# Side-chain replacements in a minibinder against SpoVG

A phenylalanine set between a glutamate and an arginine marked this site on SpoVG, a putative septation protein from bacteria. Its ring offered a nonpolar surface along a strand rich in charged residues, and a 70-residue minibinder was modelled against this strand and the surrounding surface.

Target sequence: MQVTDVRLRRVETDGRMRAIASITLDEEFVVHDIRVIDGNNGLFVAMPSKRGVDGEFRDIAHPINSDTRAKIQDVVLEEYNRVGEEEVSEVTEEETESDSVSAE

Starting binder sequence: NRQERRERLRRIAEALKAETGPDEMVEEDEGYVFYFNNKEKKLMLYQRDGKIVIKIIYNFKTYVFEFPDQ

Modelled complex:
């Protein structure tokens, strides 16, 4: 199983949630509502939970072993960091774009 | 009534937050999800069938505890 795409948006909340993401597995399956949380010992990734029609709360998608958990966490956090760098680049390009398309 | 049950659940959630020290607690779907950065540890607090339920995911296993809703 490979994570073949990660789409992530950073969020600003009063809590420790920093992003919401979706992952695509083997170019065939998407999992939504994965969360990046800024915990006491660093950033980590949480699987989506929902209350079903039967009233039970469940993780609606989750890894079943440590290697898969680590693989998902690594690619999601990698994308989280990349989006932060892209936002810095976007701010620079927006300044350039608002004056011209040339760099500083 | 439903409002009294929700308020009771909120009080339990705050007590659990203080006792367990989660990295985050979120109210969703008339329940609470507590996130921990510790071996897939998650706690879910909610009501079902007149009971207060605490569901704990830890080390890829699920544990369920049910209590009378007082």
């Amino acid at each position: 199983m490979q994570v073949t795409d990660v789409r992530l948006r950073r969020v600003e909340t009063d809590g420790r949630m920093r992003a919401i993401a979706s992952i695509t597995l083997d170019e065939e399956f998407v999992v939504h509502d994965i969360r990046v949380i800024d915990g006491n010992n660093g950033l980590f990734v949480a699987m989506p939970s929902k209350r079903g029609v039967d009233g039970e709360f469940r993780d609606i998608a989750h890894p079943i072993n440590s290697d898969t958990r680590a693989k998902i966490q690594d690619v999601v956090l990698e994308e989280y960091n990349r989006v932060g760098e892209e936002e810095v680049s976007e701010v620079t390009e927006e300044e350039t774009e608002s004056d011209s398309v040339s760099a500083e | 009534n439903r409002q009294e049950r929700r308020e009771r659940l909120r009080r339990i959630a705050e007590a659990l937050k203080a006792e367990t020290g989660p990295d985050e607690m979120v109210e969703e779907d008339e329940g609470y999800v507590f996130y921990f950065n510790n071996k897939e540890k998650k706690l879910m607090l909610y009501q079902r069938d007149g009971k207060i339920v605490i569901k704990i995911i830890y080390n890829f296993k699920t544990y369920v505890f049910e209590f009378p809703d007082q």

In the starting model, that ring, target Phe57, met binder Asp29, Val33, Met44 and Tyr46. Binder Tyr35 lay against target Ile37, Phe44 and Ala46, and binder Phe60 rested where a target loop runs into a helix. All structures and outcomes here were computed: candidates were ranked on their predicted interfaces, and none was assayed. Each was built from the running best and compared with it, and replacements always refer to binder positions.

## M44F

The M44F candidate ranked far higher than the start. Methionine had touched only target Phe57, whereas phenylalanine also reached target Ser49 and Arg58. A broad, rigid ring probably covered this strand better than a flexible chain. Among changes elsewhere, binder Asp23 gained a salt bridge to target Arg16. M44F was carried forward.

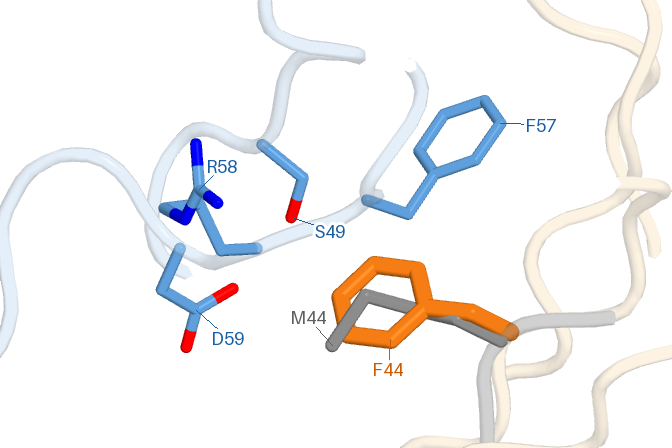
M44F beside target Ser49, Phe57, Arg58 and Asp59, with the old side chain in gray, the new one in orange and target residues in blue. In every panel, a dashed line is a polar contact in that particular model; some don't hold up in repeat predictions, and the text doesn't count them.

## K42R and F60D

Together, K42R and F60D produced a large predicted loss. Binder Lys42 had formed a salt bridge with target Asp59, and binder Phe60 had covered target Pro63 through Ser66 and Arg69. The candidate could not be placed reliably, so its contacts were unknown. Exchanging a large ring for a small carboxylate plausibly removed packing, but the arginine may also have contributed.

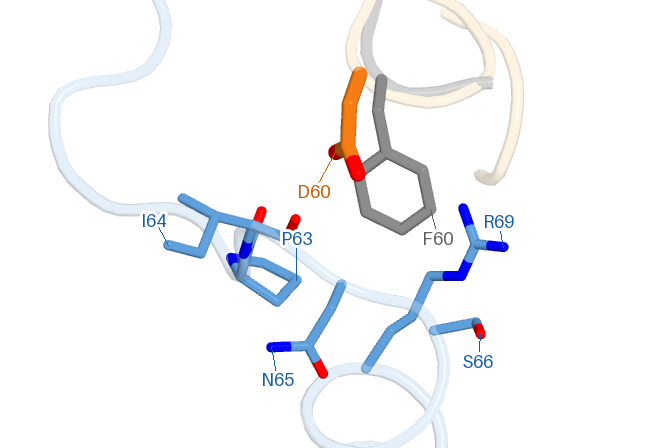
F60D laid onto the earlier design's pose, with target Pro63 through Ser66 and Arg69.

## E40Y

E40Y was predicted to improve binding. Glutamate had leaned on target Arg69 and formed a salt bridge with it. Tyrosine gave up the charge pair but kept the packing, extended it to target Met47, His62 and Pro63, and hydrogen-bonded to target Asp59. A ring with a polar tip apparently suited this mixed surface better, and E40Y joined M44F in the running best.

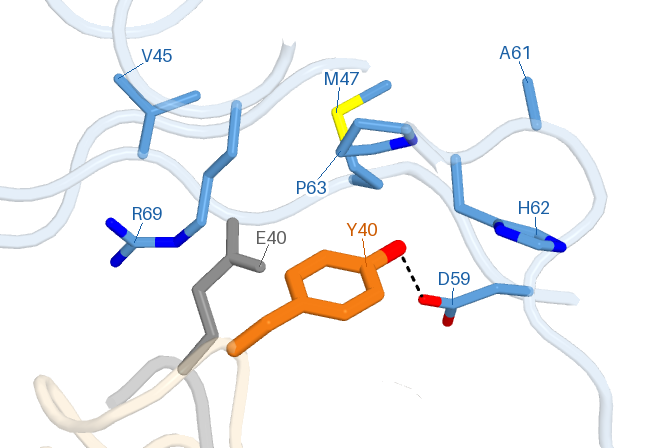
E40Y among target residues including Met47, Asp59, His62, Pro63 and Arg69.

## E30Q

With E30Q, the ranking was essentially unchanged. Both residues hydrogen-bonded to target Arg51 through the binder backbone, an interaction that needs no side-chain charge. This may explain why the neutral amide was tolerated. The running best retained Glu30.

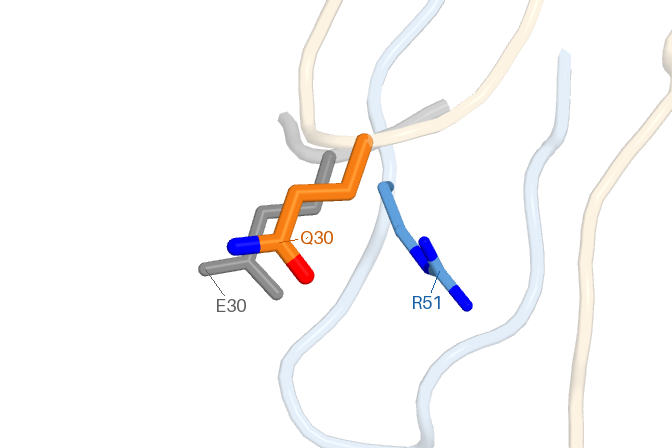
E30Q next to target Arg51.

## F60Y

The F60Y candidate ranked lower and was set aside. Tyrosine preserved the ring's packing and added hydrogen bonds to target Arg69 and the backbone of target Asn65 and Ser66, so the contacts alone did not explain the loss. One possibility is that the new bonds failed to repay the cost of taking the hydroxyl out of water.

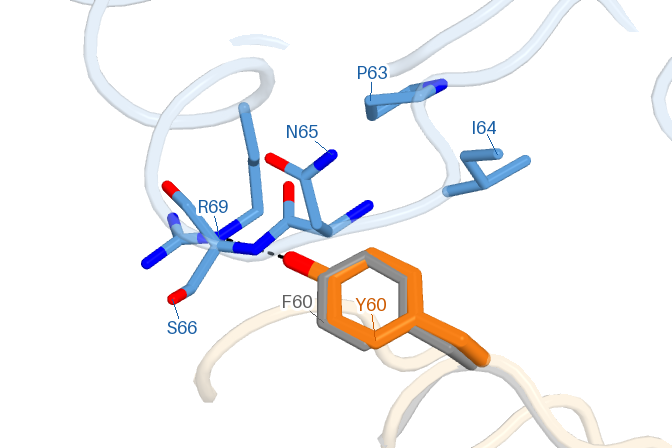
F60Y against target Pro63 through Ser66 and Arg69.

## F44G

F44G was predicted to impair binding severely. Glycine removed the side chain that had spanned target Ser49, Phe57 and Arg58, and no dependable arrangement of the complex emerged. Lost packing was a likely cause, and the flexibility of glycine may also have weakened the binder strand. Binder Phe44 stayed.

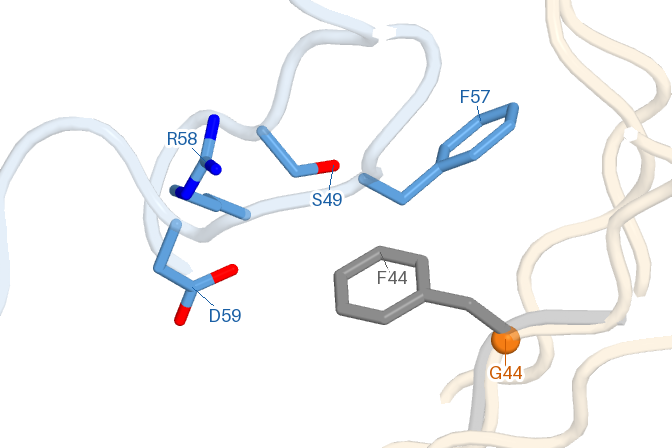
F44G superimposed on the earlier design's pose, with target Ser49, Phe57, Arg58 and Asp59.

## G21H and N37V

The candidate carrying G21H and N37V was a far poorer predicted binder. Binder Gly21 had only grazed target Asn40, while binder Asn37 had rested on target Phe44. The new complex was too uncertain for contacts to be assigned. Glycine and asparagine both accommodate unusual loop conformations, so either replacement might have strained the backbone. Neither was kept.

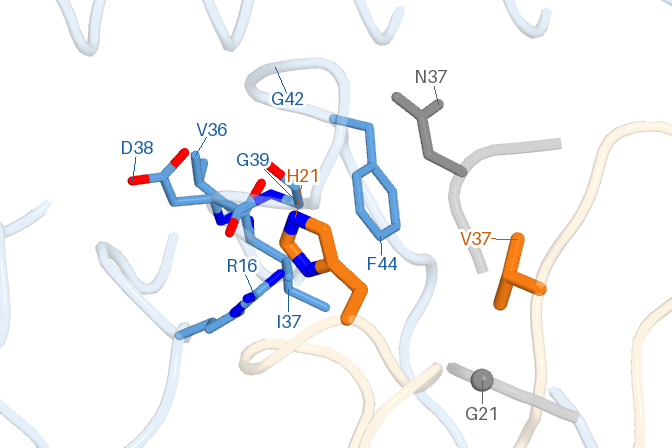
N37V and G21H on the earlier design's pose, near target Arg16, Val36 through Gly39, Gly42 and Phe44.

## K55E

Reversing a charge with K55E brought a predicted loss. The hydrogen bond to the backbone of target Phe57 survived, but the salt bridge to target Glu56 disappeared, as did the hydrogen bond from binder Tyr46 to that glutamate. The acidic target residue probably favored a positive neighbor, and binder Lys55 was retained.

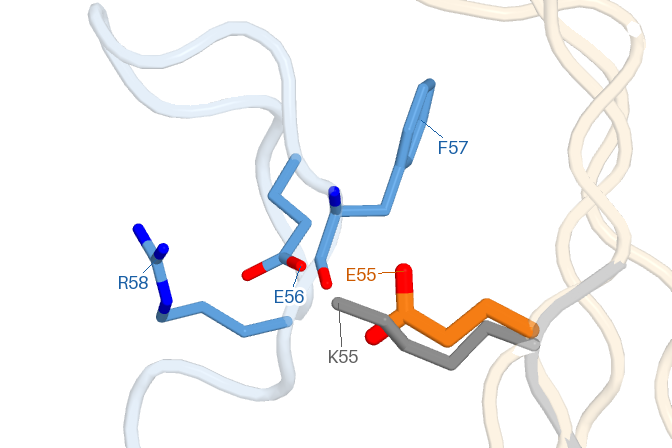
K55E alongside target Glu56, Phe57 and Arg58.

## D29G and Q47A

Combining D29G with Q47A was predicted to be harmful. Both positions still hydrogen-bonded through their backbones to target Arg51, but glycine lacked the aspartate's additional bond to that residue and its packing against target Arg51 and Phe57. Binder Glu30 also lost its backbone bond to target Arg51. These changes pointed toward position 29, although neither replacement was tested alone. Both were dropped.

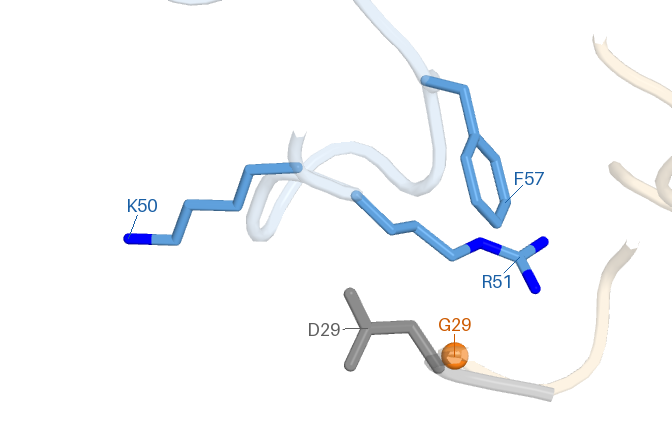
D29G with target Lys50, Arg51 and Phe57.

## F60H

F60H ranked below the running best. Of the surface that phenylalanine had covered, histidine reached only target Ile64, and binder Tyr40 lost contact with target Pro63. The smaller, more polar ring seemed a poorer match for this patch, consistent with a preference for a wholly nonpolar ring.

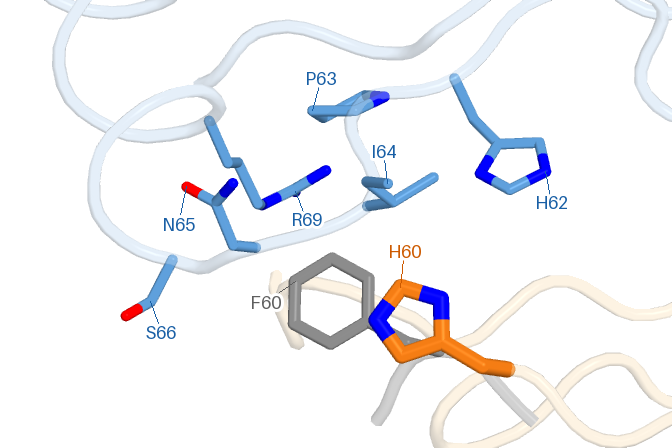
F60H facing target His62 through Ser66 and Arg69.

## D23T and Y40E

A large predicted loss followed D23T and Y40E. Threonine still touched target Phe44 but lacked the aspartate's contact with target Gly39 and hydrogen bonds to target Asn40. Glutamate at binder position 40 kept only the packing on target Arg69. Undoing the helpful E40Y probably accounted for part of the decline, while the share due to D23T remained unresolved.

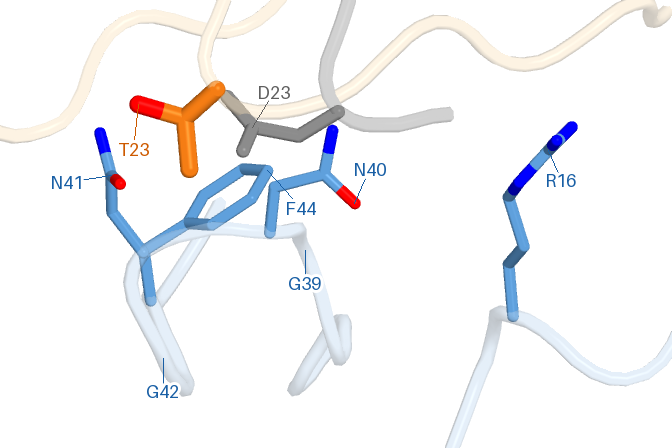
D23T near target Arg16, Gly39 through Gly42 and Phe44.

## F44Y and Y46F

The pair F44Y and Y46F, which moved a hydroxyl from one binder ring to another, ranked far lower. Binder Tyr44 gained hydrogen bonds to target Asp59 but left target Arg58, and binder Lys42 and Ile57 no longer packed against that aspartate. Binder Phe46 kept its packing but could not hydrogen-bond to target Glu56. The added hydroxyl may have disturbed its neighbors, the missing one may have mattered, or both.

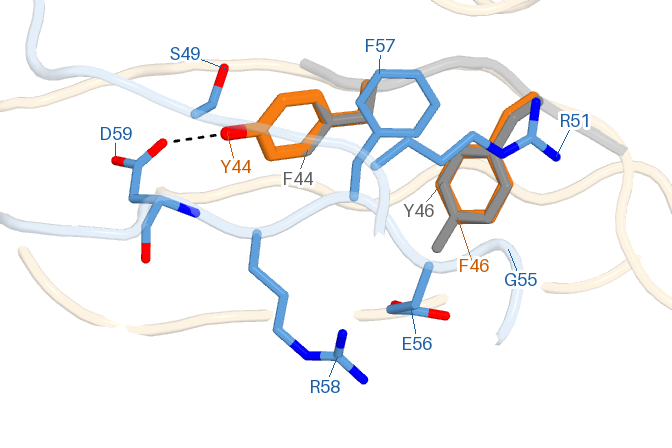
F44Y and Y46F with target Ser49, Arg51 and Gly55 through Asp59.

## E30G and N38E

E30G and N38E together gave a predicted gain. Binder Gly30 lost the backbone hydrogen bond to target Arg51 and only brushed it, while binder Glu38 made marginal contact with target Arg69, where asparagine had had no steady partner. Binder Asp23 gained a backbone hydrogen bond to target Arg16. These contacts did not clearly explain the gain, though a more relaxed loop or a loose attraction to target Arg69 was conceivable. Both replacements entered the running best.

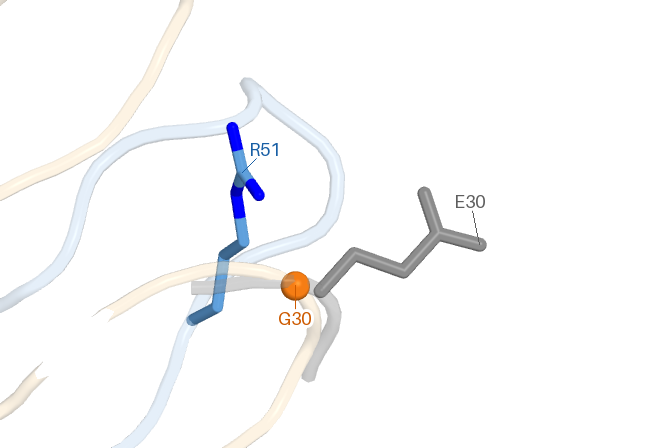
E30G beside target Arg51.

## G30D and F60E

The G30D and F60E candidate was a poorer predicted binder. Like glycine, aspartate at binder position 30 scarcely reached target Arg51. Binder Glu60 hydrogen-bonded to target His62 but kept only target Ile64 from the ring's former footprint, and binder Tyr40 lost its contacts with target Met47 and Asp59. Removal of the ring was the likelier cause, although this pair did not isolate it.

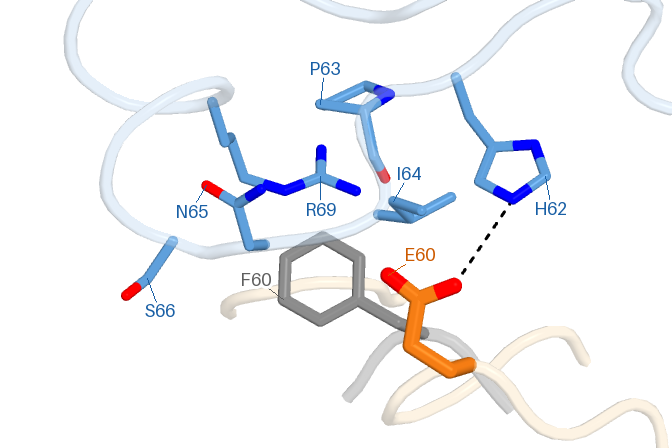
F60E with target His62 through Ser66 and Arg69.

## D23S

On its own, D23S was predicted to impair binding. Serine retained the packing on target Gly39 and Phe44 and the bond to the backbone of target Asn40, but the hydrogen bonds to that asparagine's side chain and to target Arg16 were lost. Binder Tyr40 also parted from target Met47 and Asp59. The longer reach of aspartate probably served this polar loop better, and it stayed.

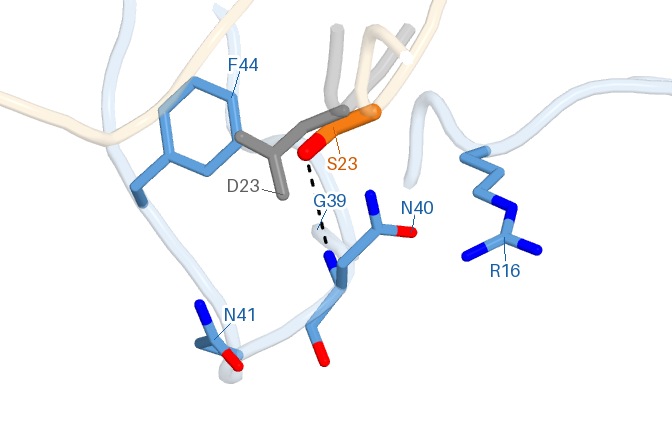
D23S near target Arg16, Gly39, Asn40, Asn41 and Phe44.

## Y35F

Y35F was predicted to be harmless, ranking about level with the running best. The ring remained on target Ile37, Phe44 and Ala46, and packing against target Arg35 took the place of a hydrogen bond to it. The hydroxyl therefore appeared dispensable, but with no advantage the replacement was not adopted.

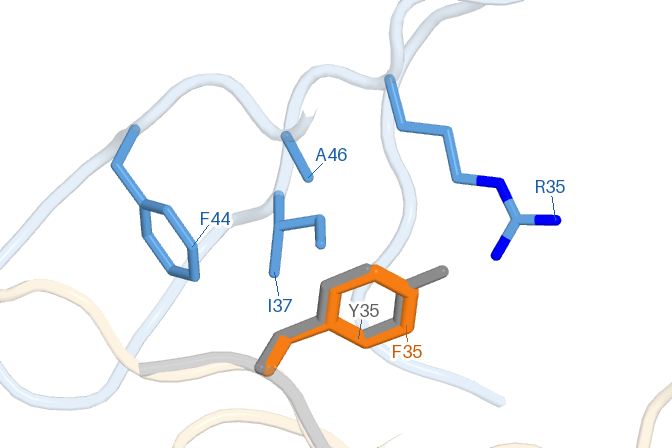
Y35F against target Arg35, Ile37, Phe44 and Ala46.

## K42N

The K42N candidate ranked far lower. Lysine had reached the backbone of target Met47 while both packing against and forming a salt bridge with target Asp59. Asparagine managed only a hydrogen bond to that aspartate. In addition, binder Phe44 lost target Arg58 and binder Phe60 lost target Arg69. Both length and positive charge probably mattered here.

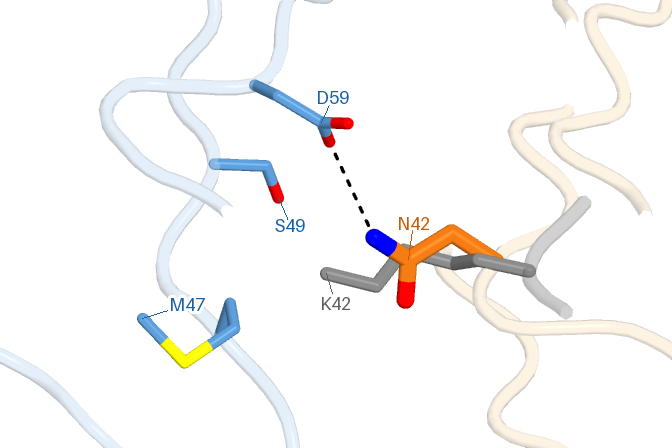
K42N with target Met47, Ser49 and Asp59.

## N37R and R48P

N37R with R48P was predicted to be very harmful. Binder Arg37 kept contact with target Phe44 and added target Asn41 and Gly42. Binder Pro48, however, only skimmed the target, losing the arginine's packing and salt bridge with target Glu56. Proline lacks a backbone NH and may have distorted the strand that also carried binder Lys42, Phe44 and Tyr46, though a cost from N37R could not be excluded.

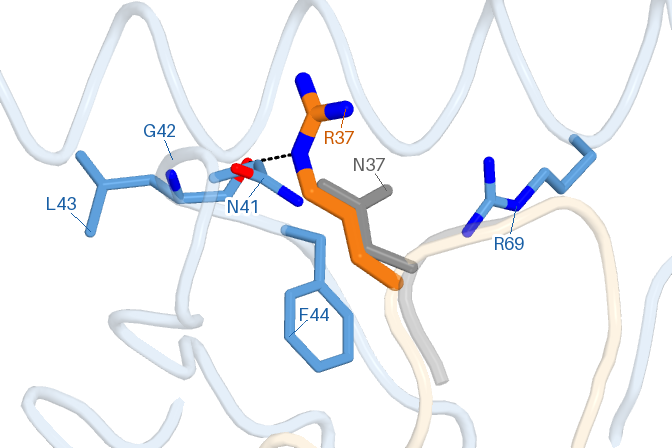
N37R near target Asn41 through Phe44 and Arg69.

## E24F

E24F made no appreciable difference to the ranking. Phenylalanine stayed against target Gly15 and Arg16, gave up the hydrogen bond to that arginine's backbone and reached target Ile37. Binder Asp23 meanwhile lost its bond to the side chain of target Asn40. Added packing may have offset the lost polar contacts, and the running best kept Glu24.

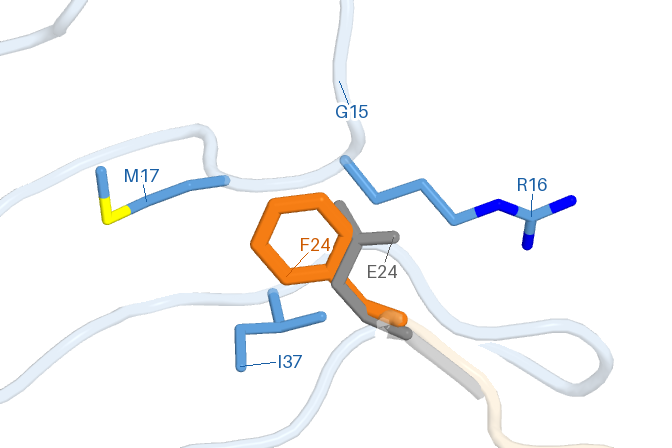
E24F beside target Gly15, Arg16, Met17 and Ile37.

## E30G, N38E, E40Y and M44F combined

The best design overall carried E30G, N38E, E40Y and M44F. It ranked far higher than the start, and its interface was predicted with confidence.

Final binder sequence: NRQERRERLRRIAEALKAETGPDEMVEEDGGYVFYFNEKYKKLFLYQRDGKIVIKIIYNFKTYVFEFPDQ

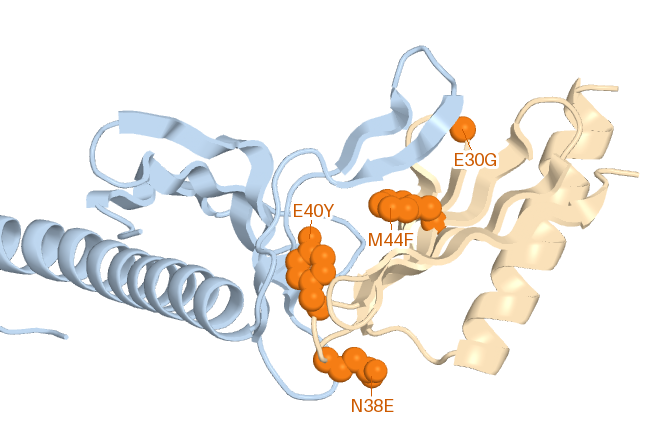
The whole final complex, with the target in pale blue, the binder in pale orange and side chains that differ from the start as orange spheres.

## What SpoVG asked of a binder

The predictions favored aromatic side chains over two main patches. Beside target Phe57, phenylalanine at binder position 44 far outranked methionine and glycine. Around target Pro63 and Arg69, tyrosine at binder position 40 outranked glutamate, while position 60 did best with phenylalanine, ahead of even tyrosine and histidine. On the patch around target Ile37, either tyrosine or phenylalanine served at binder position 35.

Around these rings, the models favored long, positive side chains facing the target's acids: binder Lys42 at target Asp59, and binder Lys55 at target Glu56. Binder Asp23 was preferred to serine beside target Asn40. Keeping binder Gly21, Asp29, Asn37, Tyr46 and Arg48, and introducing Gly30 and Glu38, had support only from paired replacements. Binder positions 24 and 30 tolerated some variation.

The predictions argued against shrinking the rings at binder positions 44 and 60, adding polarity at 60, shortening Asp23, or removing the positive charge at 42 or 55. Proline within the binder's main contact strand was also suspect. Extra hydrogen bonds did not ensure a higher rank, and the favored design combined broad aromatic packing with charges complementary to the target.